# Reading a nanobody interface against an HCK-like kinase

The starting design is a 121-residue nanobody that sits against a largely helical surface of an HCK-like tyrosine-protein kinase from Saccoglossus kowalevskii. Every structure and binding outcome here is computed, and none has been measured.

Target sequence: GRLPVRWMAPESILDGVYTNKSDVWSCGIVLWEIETLGGVPYNAMSTQEVIESVQHGYRMPRPDKCHQDMFSAMELCWADNPERRPTFQKLTKILQVILDGDK

Starting nanobody: QVQLQESGGGLVQAGGSLRLSCAASGRGVRNFALGWFRQAPGKEREFVAAISSSGRRTNYADSVKGRFTISRDNAKNTVYLQMNSLKPEDTAVYYCAAGFDYDTPEAFVYWGQGTQVTVSS

Co-folded model of the target and the binder:
């Protein structure tokens, strides 16, 4: 079947490992989609290019209209080491700080 | 985004004291935790201390507990690091940082340019 590679953490692609931390990675991709109003992650790249590039540290750049705070939150979700990614509880706090700063 | 400017670094003898200051500015800065990290030559940057946005909670690295005190003045958007009983191993460039959570060093995402602290024996 078809795997949603563009939303998957590297450890999920490579080793089939799915955890709360791999879900946090995917949440970062969803945040990117929101900030691009439904953009396709890694749009200019083939699936194989995505697999290879992300393993070697490639990450999508900040979207044009995305505030730096939100992009920083995405980058935290995309840490190569899953242990350095925030938990969902921490991510919720991070997003709340960003939203409060908008007021 | 948050901008950070450190001051107060310098040369001090072992056993002495030094107070670092960091002026924070930018949209939403009051909602950020503020903190200090340091980097000695040839070493990775390490966490020193952080304080919550309200100023009510603090976090310290074990190596500085009892010697360093972090505080903040939210009216001035300034964070301070009072460093007492300084040791040569405290020699480093000290960076002010802003983050999403005082208790999560990995969530510090804005950084100052750093200020040199040198402790001579």
């Amino acid at each position: 079947g078809r795997l949603p590679v563009r939303w998957m953490a590297p450890e999920s692609i490579l080793d089939g490992v799915y955890t709360n931390k791999s879900d946090v990675w995917s949440c970062g991709i969803v945040l990117w989609e929101i900030e691009t109003l439904g953009g396709v992650p890694y749009n200019a790249m083939s699936t194989q290019e995505v697999i290879e590039s992300v393993q070697h540290g490639y990450r999508m750049p900040r979207p044009d209209k995305c505030h730096q705070d939100m992009f920083s939150a995405m980058e935290l979700c995309w840490a190569d080491n899953p242990e350095r990614r925030p938990t969902f509880q921490k991510l919720t706090k991070i997003l709340q700080v960003i939203l409060d700063g908008d007021k | 985004q948050v901008q950070l400017q450190e001051s107060g670094g310098g040369l001090v003898q072992a056993g002495g004291s030094l107070r670092l200051s960091c002026a924070a500015s930018g949209r939403g800065v009051r909602n950020f935790a503020l903190g200090w990290f340091r980097q000695a030559p040839g070493k990775e940057r390490e966490f020193v201390a952080a304080i919550s946005s309200s100023g009510r909670r603090t976090n310290y690295a074990d190596s500085v507990k009892g010697r360093f005190t972090i505080s903040r003045d939210n009216a001035k958007n300034t964070v301070y690091l009072q460093m007492n009983s300084l040791k040569p191993e405290d020699t480093a460039v000290y960076y002010c940082a802003a983050g999403f959570d005082y208790d999560t060093p990995e969530a510090f995402v804005y950084w100052g340019q750093g200020t040199q602290v040198t402790v001579s024996s």

Residues are numbered sequentially along each chain shown, without an antibody numbering scheme.

The nanobody engages mainly through its CDR3 loop. Its Phe100 lies against target Ser72, Leu76, Ile94, Val97 and Ile98, with binder Val109 also touching Ser72 and Leu76. Binder Asp101 forms a salt bridge with target Lys90, to which binder Thr104 hydrogen-bonds. Binder Tyr110 rests on target Gln68 and Asp69, and the framework's Gln1 also meets Gln68.

Each trial mutates the current lead, the best design so far, and is compared with it.

## 1. Position 106

Problem: What does p.Glu106Pro do in CDR3?

Solution: Predicted binding is greatly reduced. The glutamate only grazes target Leu76 and Arg84, yet the proline variant has no reliable docking position. Proline restricts the backbone and lacks an amide hydrogen, so it may distort the loop carrying most of the interface.

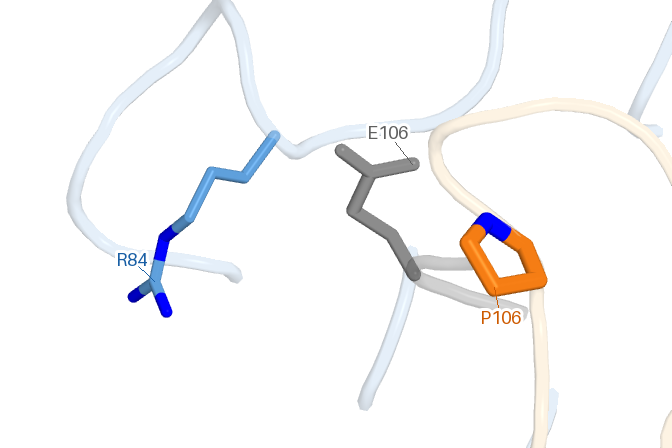
p.Glu106Pro near target Arg84, overlaid on the earlier pose, with the old side chain gray, the new one orange and target residues blue. Dashes in these pictures mark polar contacts in a single prediction; a bond that most other predictions lack is treated as absent in the text.

## 2. Position 110

Problem: Can leucine stand in for a CDR3 tyrosine, as in p.Tyr110Leu?

Solution: The mutation is predicted to weaken binding sharply. Binder Tyr110 lies against target Gln68 and Asp69 and hydrogen-bonds to both the side chain and backbone of Asp69. Leucine offers neither a flat ring nor a hydroxyl, which may be why its placement becomes uncertain.

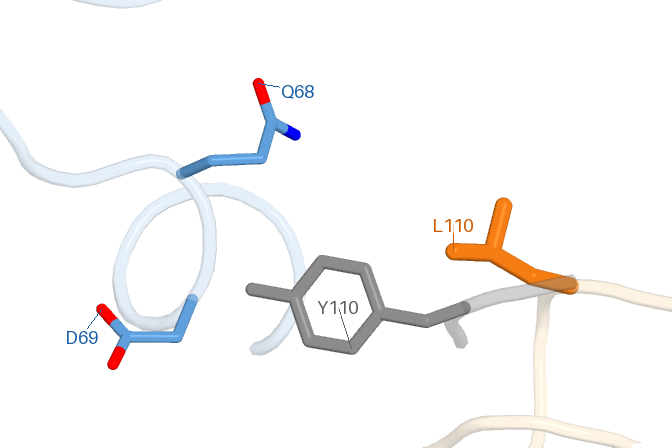
p.Tyr110Leu beside target Gln68 and Asp69.

## 3. Position 56

Problem: How does a charge reversal in CDR2, p.Arg56Asp, fare?

Solution: Predicted binding is essentially unchanged. Neither residue makes lasting contact with the target, so the charge here seems to matter little. The current lead keeps its arginine.

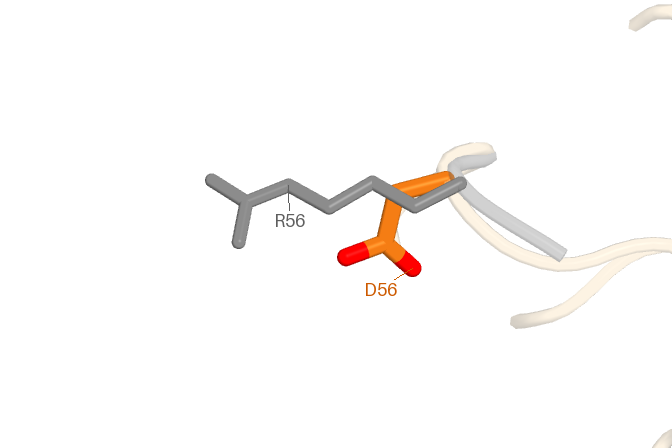
p.Arg56Asp, with no target residue close enough to draw.

## 4. Position 101

Problem: What happens when p.Asp101Gln removes a charge from CDR3?

Solution: Computed binding goes down steeply. The aspartate pairs with target Lys90, whereas the glutamine variant cannot be docked with confidence. A neutral amide can hydrogen-bond but cannot form a salt bridge, suggesting that the negative charge helps anchor the loop.

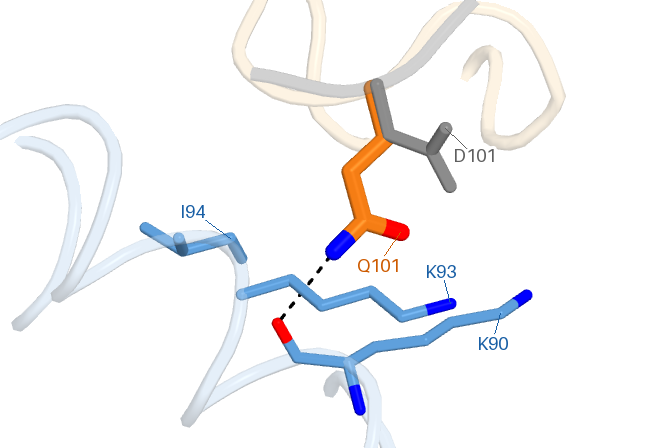
p.Asp101Gln with target Lys90, Lys93 and Ile94.

## 5. Position 110

Problem: Does a small acidic residue suit this CDR3 site, through p.Tyr110Asp?

Solution: This is predicted to be very harmful, and no dependable pose emerges. Aspartate gives up the ring that covers target Gln68 and Asp69, and would bring a negative charge close to Asp69. Since leucine also does badly, losing tyrosine's shape and hydrogen bonding may be explanation enough.

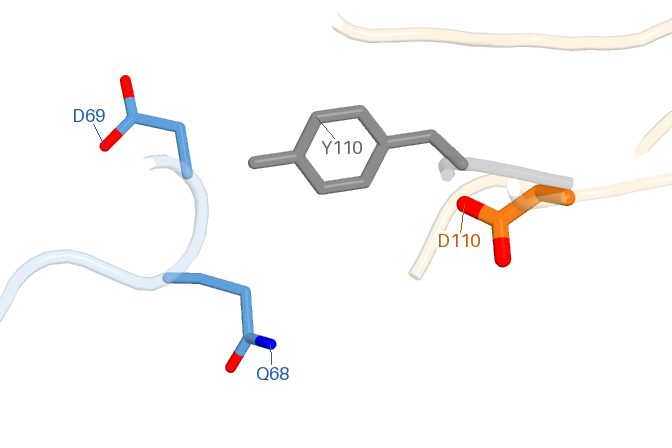
p.Tyr110Asp next to target Gln68 and Asp69.

## 6. Position 28

Problem: What does one added methyl group, p.Gly28Ala, do in CDR1?

Solution: Predicted affinity decreases dramatically. The binder's glycine just brushes target Gly101, and with alanine the complex has no trustworthy arrangement. That faint contact does not explain so large an effect.

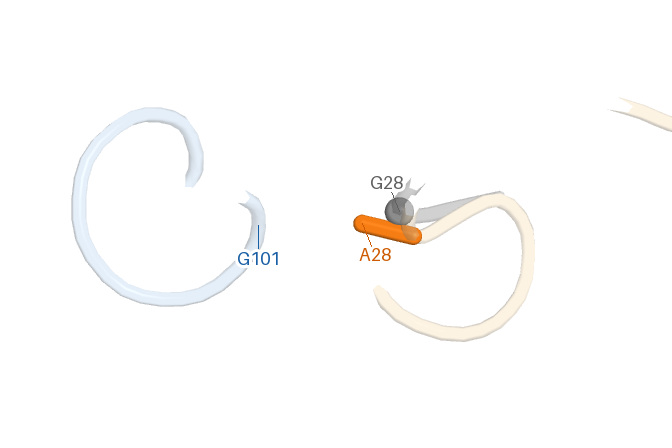
p.Gly28Ala near target Gly101, overlaid on the earlier pose.

## 7. Positions 34 and 107

Problem: How do p.Leu34Met in CDR1 and p.Ala107Phe in CDR3 perform together?

Solution: Predicted binding is improved, and both mutations enter the current lead. Binder position 34 stays out of steady contact before and after. At 107, alanine hardly reaches target Leu76, while phenylalanine presses against Leu76, Pro86, Lys90 and Ile94.

A large ring suits these nonpolar side chains and the hydrocarbon stem of the lysine. It is a plausible source of the gain, although neither mutation is tried alone.

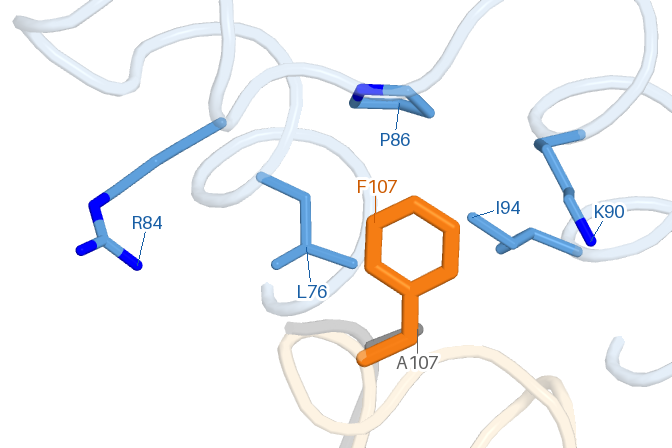
p.Ala107Phe among target Leu76, Arg84, Pro86, Lys90 and Ile94.

## 8. Position 100

Problem: What follows from swapping a CDR3 ring for an acid with p.Phe100Asp?

Solution: Computed binding goes down by a wide margin, leaving no convincing pose. Binder Phe100 spans target Ser72, Leu76, Ile94, Val97 and Ile98, a mostly greasy helical patch. Aspartate is probably too small to cover it, and burying a charge there would be costly.

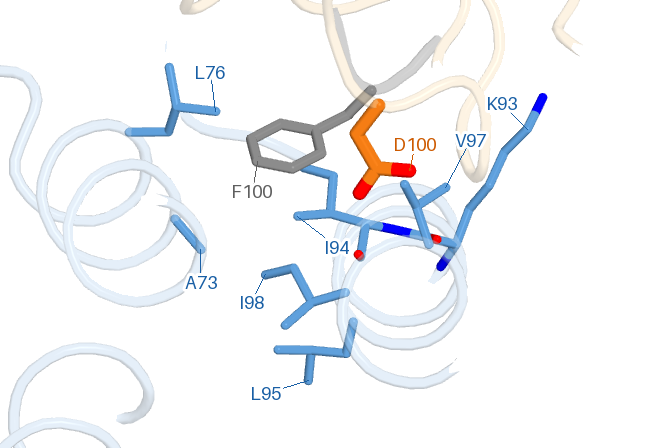
p.Phe100Asp overlaid on the earlier pose, near target residues including Leu76, Ile94, Val97 and Ile98.

## 9. Positions 100, 101 and 110

Problem: What is the joint effect of p.Phe100Val, p.Asp101His and p.Tyr110His in CDR3?

Solution: Together they are predicted to weaken binding severely, and the docking becomes unreliable. Valine is nonpolar but much smaller than the phenylalanine covering the patch around target Ile94. Histidine at 101 lacks the charge that, in the current lead, pairs with target Lys90 and Lys93. Histidine at 110 keeps a ring but lacks tyrosine's reach toward target Asp69. Any of these could contribute, and the trial cannot separate them.

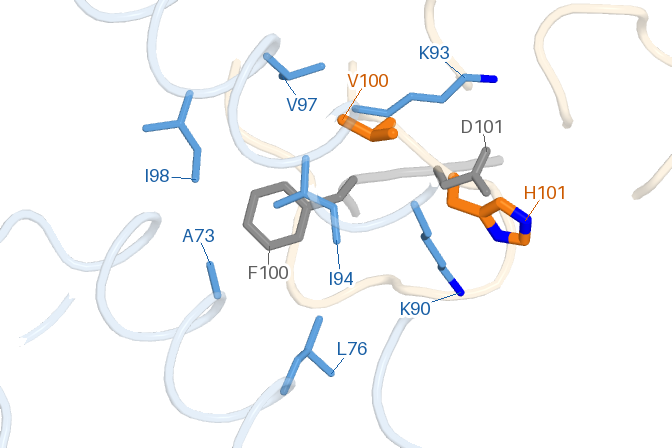
p.Phe100Val and p.Asp101His with target residues including Leu76, Lys90, Lys93 and Ile94.

## 10. Position 101

Problem: How does lengthening this CDR3 acid with p.Asp101Glu turn out?

Solution: The mutation is predicted to be harmless, with no clear gain, so aspartate stays. Glutamate lies against target Lys90 and keeps that salt bridge, while giving up aspartate's contacts with Lys93. Set beside the glutamine result, this suggests that charge matters more than exact length.

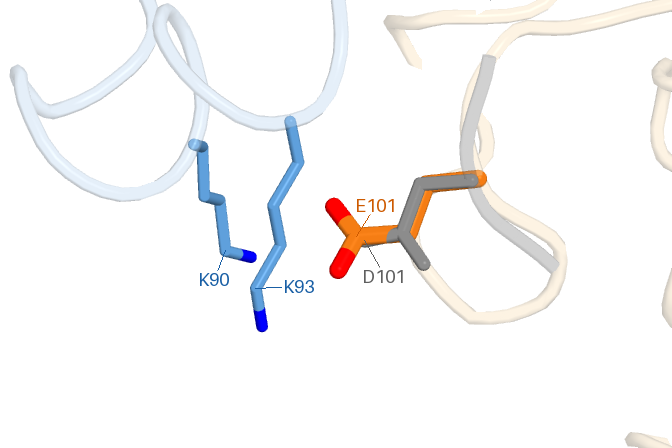
p.Asp101Glu with target Lys90 and Lys93.

## 11. Position 106

Problem: What does an aromatic residue do at this CDR3 site, through p.Glu106Tyr?

Solution: Predicted affinity increases, and Tyr106 joins the current lead. Where glutamate only skims target Leu76 and Arg84, tyrosine settles against Arg84. Aromatic rings pair well with arginine's flat, charged group, and tyrosine leaves the backbone freer than proline does.

The gain comes even though binder Asp101 loses its salt bridge to target Lys93 and binder Thr104 loses its hydrogen bond to target Lys90. Those links appear dispensable.

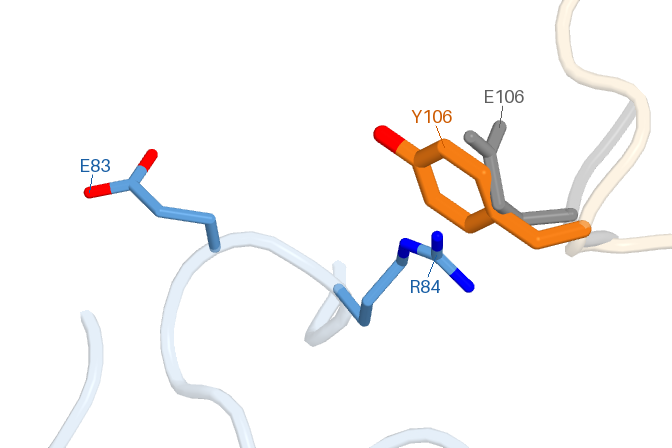
p.Glu106Tyr beside target Glu83 and Arg84.

## 12. Position 109

Problem: Is a polar side chain suitable in CDR3 with p.Val109Asn?

Solution: Predicted binding is heavily reduced. Binder Val109 nestles against target Ser72 and Leu76, and the asparagine variant finds no credible placement. An amide likely makes a poor neighbor for the leucine, shedding water without gaining good hydrogen bonds in return.

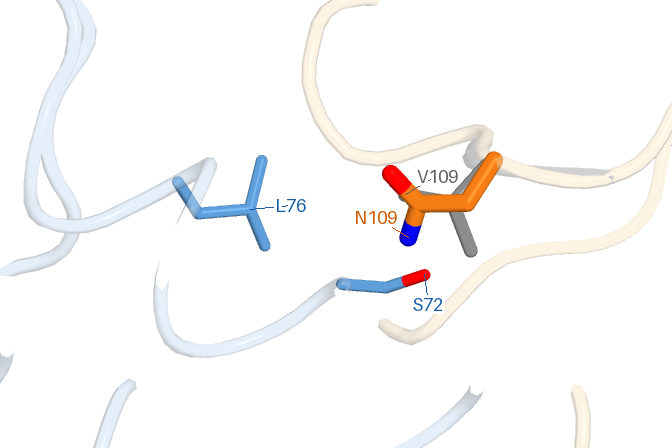
p.Val109Asn with target Ser72 and Leu76.

## 13. Position 102

Problem: What does adding a positive charge to CDR3 with p.Tyr102Lys do?

Solution: Computed binding stays about level, and the mutation is not kept. Neither tyrosine nor lysine holds a contact with the target. Even within the main binding loop, a side chain can apparently change character with little consequence.

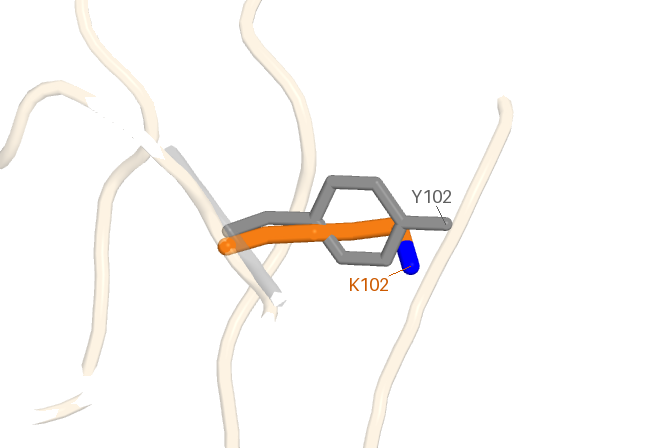
p.Tyr102Lys, with no target residue near enough to show.

## 14. Positions 52, 57 and 104

Problem: How do p.Ser52Asp and p.Arg57Glu in CDR2 combine with p.Thr104Val in CDR3?

Solution: The set is predicted to be helpful, and all three pass into the current lead. The CDR2 positions have no stable target contact in either form, and valine at 104 touches target Lys90 as lightly as threonine does. The binder becomes more negative, but the contacts do not explain the gain, and no single mutation can be credited.

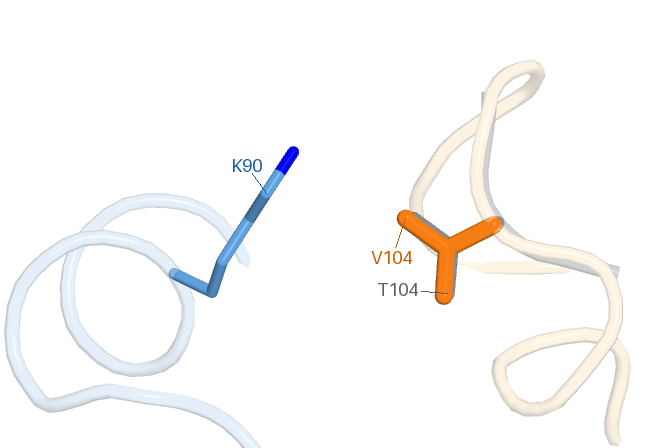
p.Thr104Val near target Lys90.

## 15. Position 27

Problem: What changes when CDR1 receives p.Arg27His?

Solution: Predicted binding is more or less unchanged, so arginine remains. Binder Arg27 lies against target His67, hydrogen-bonds to it and forms a salt bridge with target Asp102. Histidine instead rests on target Gly101 and Asp102, hydrogen-bonding to the backbone of the former and to Asp102. One set of polar contacts seems to compensate for the other.

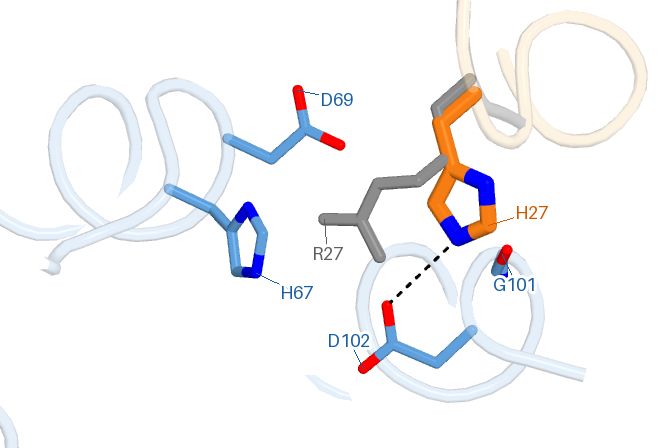
p.Arg27His with target His67, Asp69, Gly101 and Asp102.

## 16. Position 28

Problem: How does a long, charged side chain fare in CDR1, through p.Gly28Arg?

Solution: Computed binding goes up, and the current lead takes on Arg28. Glycine's faint touch on target Gly101 disappears, and the arginine makes no steady contact of its own.

Its neighbors change, however. Binder Arg27 leaves target His67 and Asp102 for a salt bridge with target Asp69. Binder Asn31 gains a hydrogen bond to the backbone of target Val97 and contact with target Gly101. The benefit may therefore come from a repositioned loop. Position 28 evidently has room for a side chain, which leaves the alanine result unexplained.

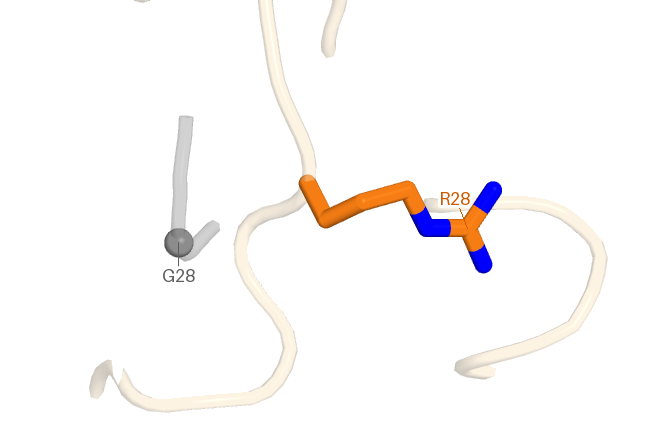
p.Gly28Arg, with the old binder overlaid on the new pose and no target residue close enough to draw.

## 17. Position 32

Problem: Can leucine replace a CDR1 phenylalanine, as in p.Phe32Leu?

Solution: Predicted affinity decreases. The ring sits against target Val97, which leucine scarcely reaches. Binder Asn31 also loses contact with target Asp100 and Gly101, and binder Tyr110 loses its hydrogen bond to the side chain of target Asp69.

Binder Arg27 gains contact with target His67, and binder Arg28 hydrogen-bonds to the backbone of target Ile98, but these apparently do not compensate. The ring's bulk may help position its neighbors.

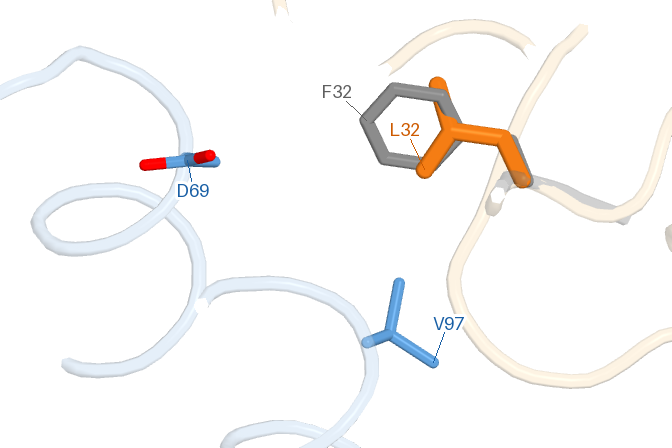
p.Phe32Leu with target Asp69 and Val97.

## 18. Positions 32, 101 and 109

Problem: What comes of p.Phe32Thr in CDR1 together with p.Asp101Trp and p.Val109Tyr in CDR3?

Solution: The combination is predicted to be highly harmful, with no well-defined pose. Threonine removes the ring lying on target Val97, tryptophan cannot keep the salt bridge to target Lys90, and tyrosine may crowd the space valine fills beside target Ser72 and Leu76. How much each contributes is unknown.

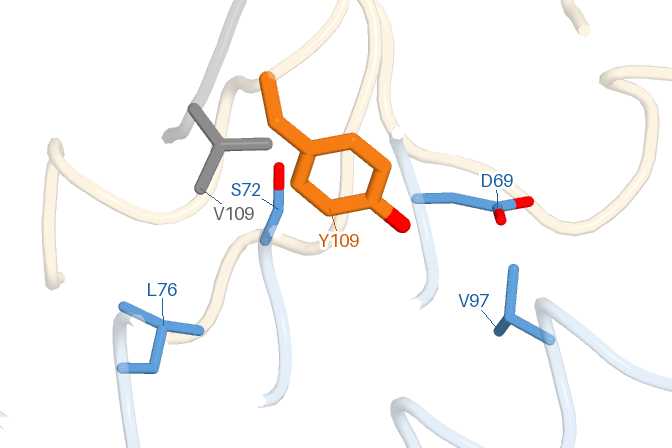
p.Val109Tyr with target Asp69, Ser72, Leu76 and Val97.

## The resulting design

The best design is the one from trial 16, carrying p.Gly28Arg, p.Leu34Met, p.Ser52Asp, p.Arg57Glu, p.Thr104Val, p.Glu106Tyr and p.Ala107Phe. Its predicted binding is greatly improved over the start, and its interface is modelled with confidence.

Final nanobody: QVQLQESGGGLVQAGGSLRLSCAASGRRVRNFAMGWFRQAPGKEREFVAAIDSSGRETNYADSVKGRFTISRDNAKNTVYLQMNSLKPEDTAVYYCAAGFDYDVPYFFVYWGQGTQVTVSS

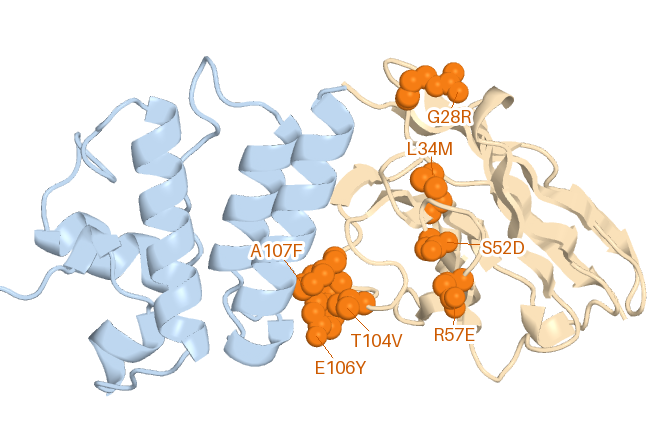
The whole final complex, with the target pale blue, the binder pale orange and side chains that differ from the start as orange spheres.

## What this target wants

The predictions favor a nonpolar CDR3 core over the target's Leu76 and Ile94 patch, with large rings at binder positions 100 and 107 and a compact valine at 109. Around it, they favor an acid at binder 101 for target Lys90, Tyr106 against target Arg84, and Tyr110 hydrogen-bonding to target Asp69 and Ser72.

In CDR1, the favored arrangement puts Phe32 and Asn31 against target Val97 and pairs Arg27 with target Asp69, helped indirectly, it seems, by Arg28. Binder positions 56 and 102 tolerate the changes tried.

The predictions argue against polar or charged replacements at binder 100 and 109, losing the charge at 101, giving up the rings at 32 and 110, proline at 106 and alanine at 28.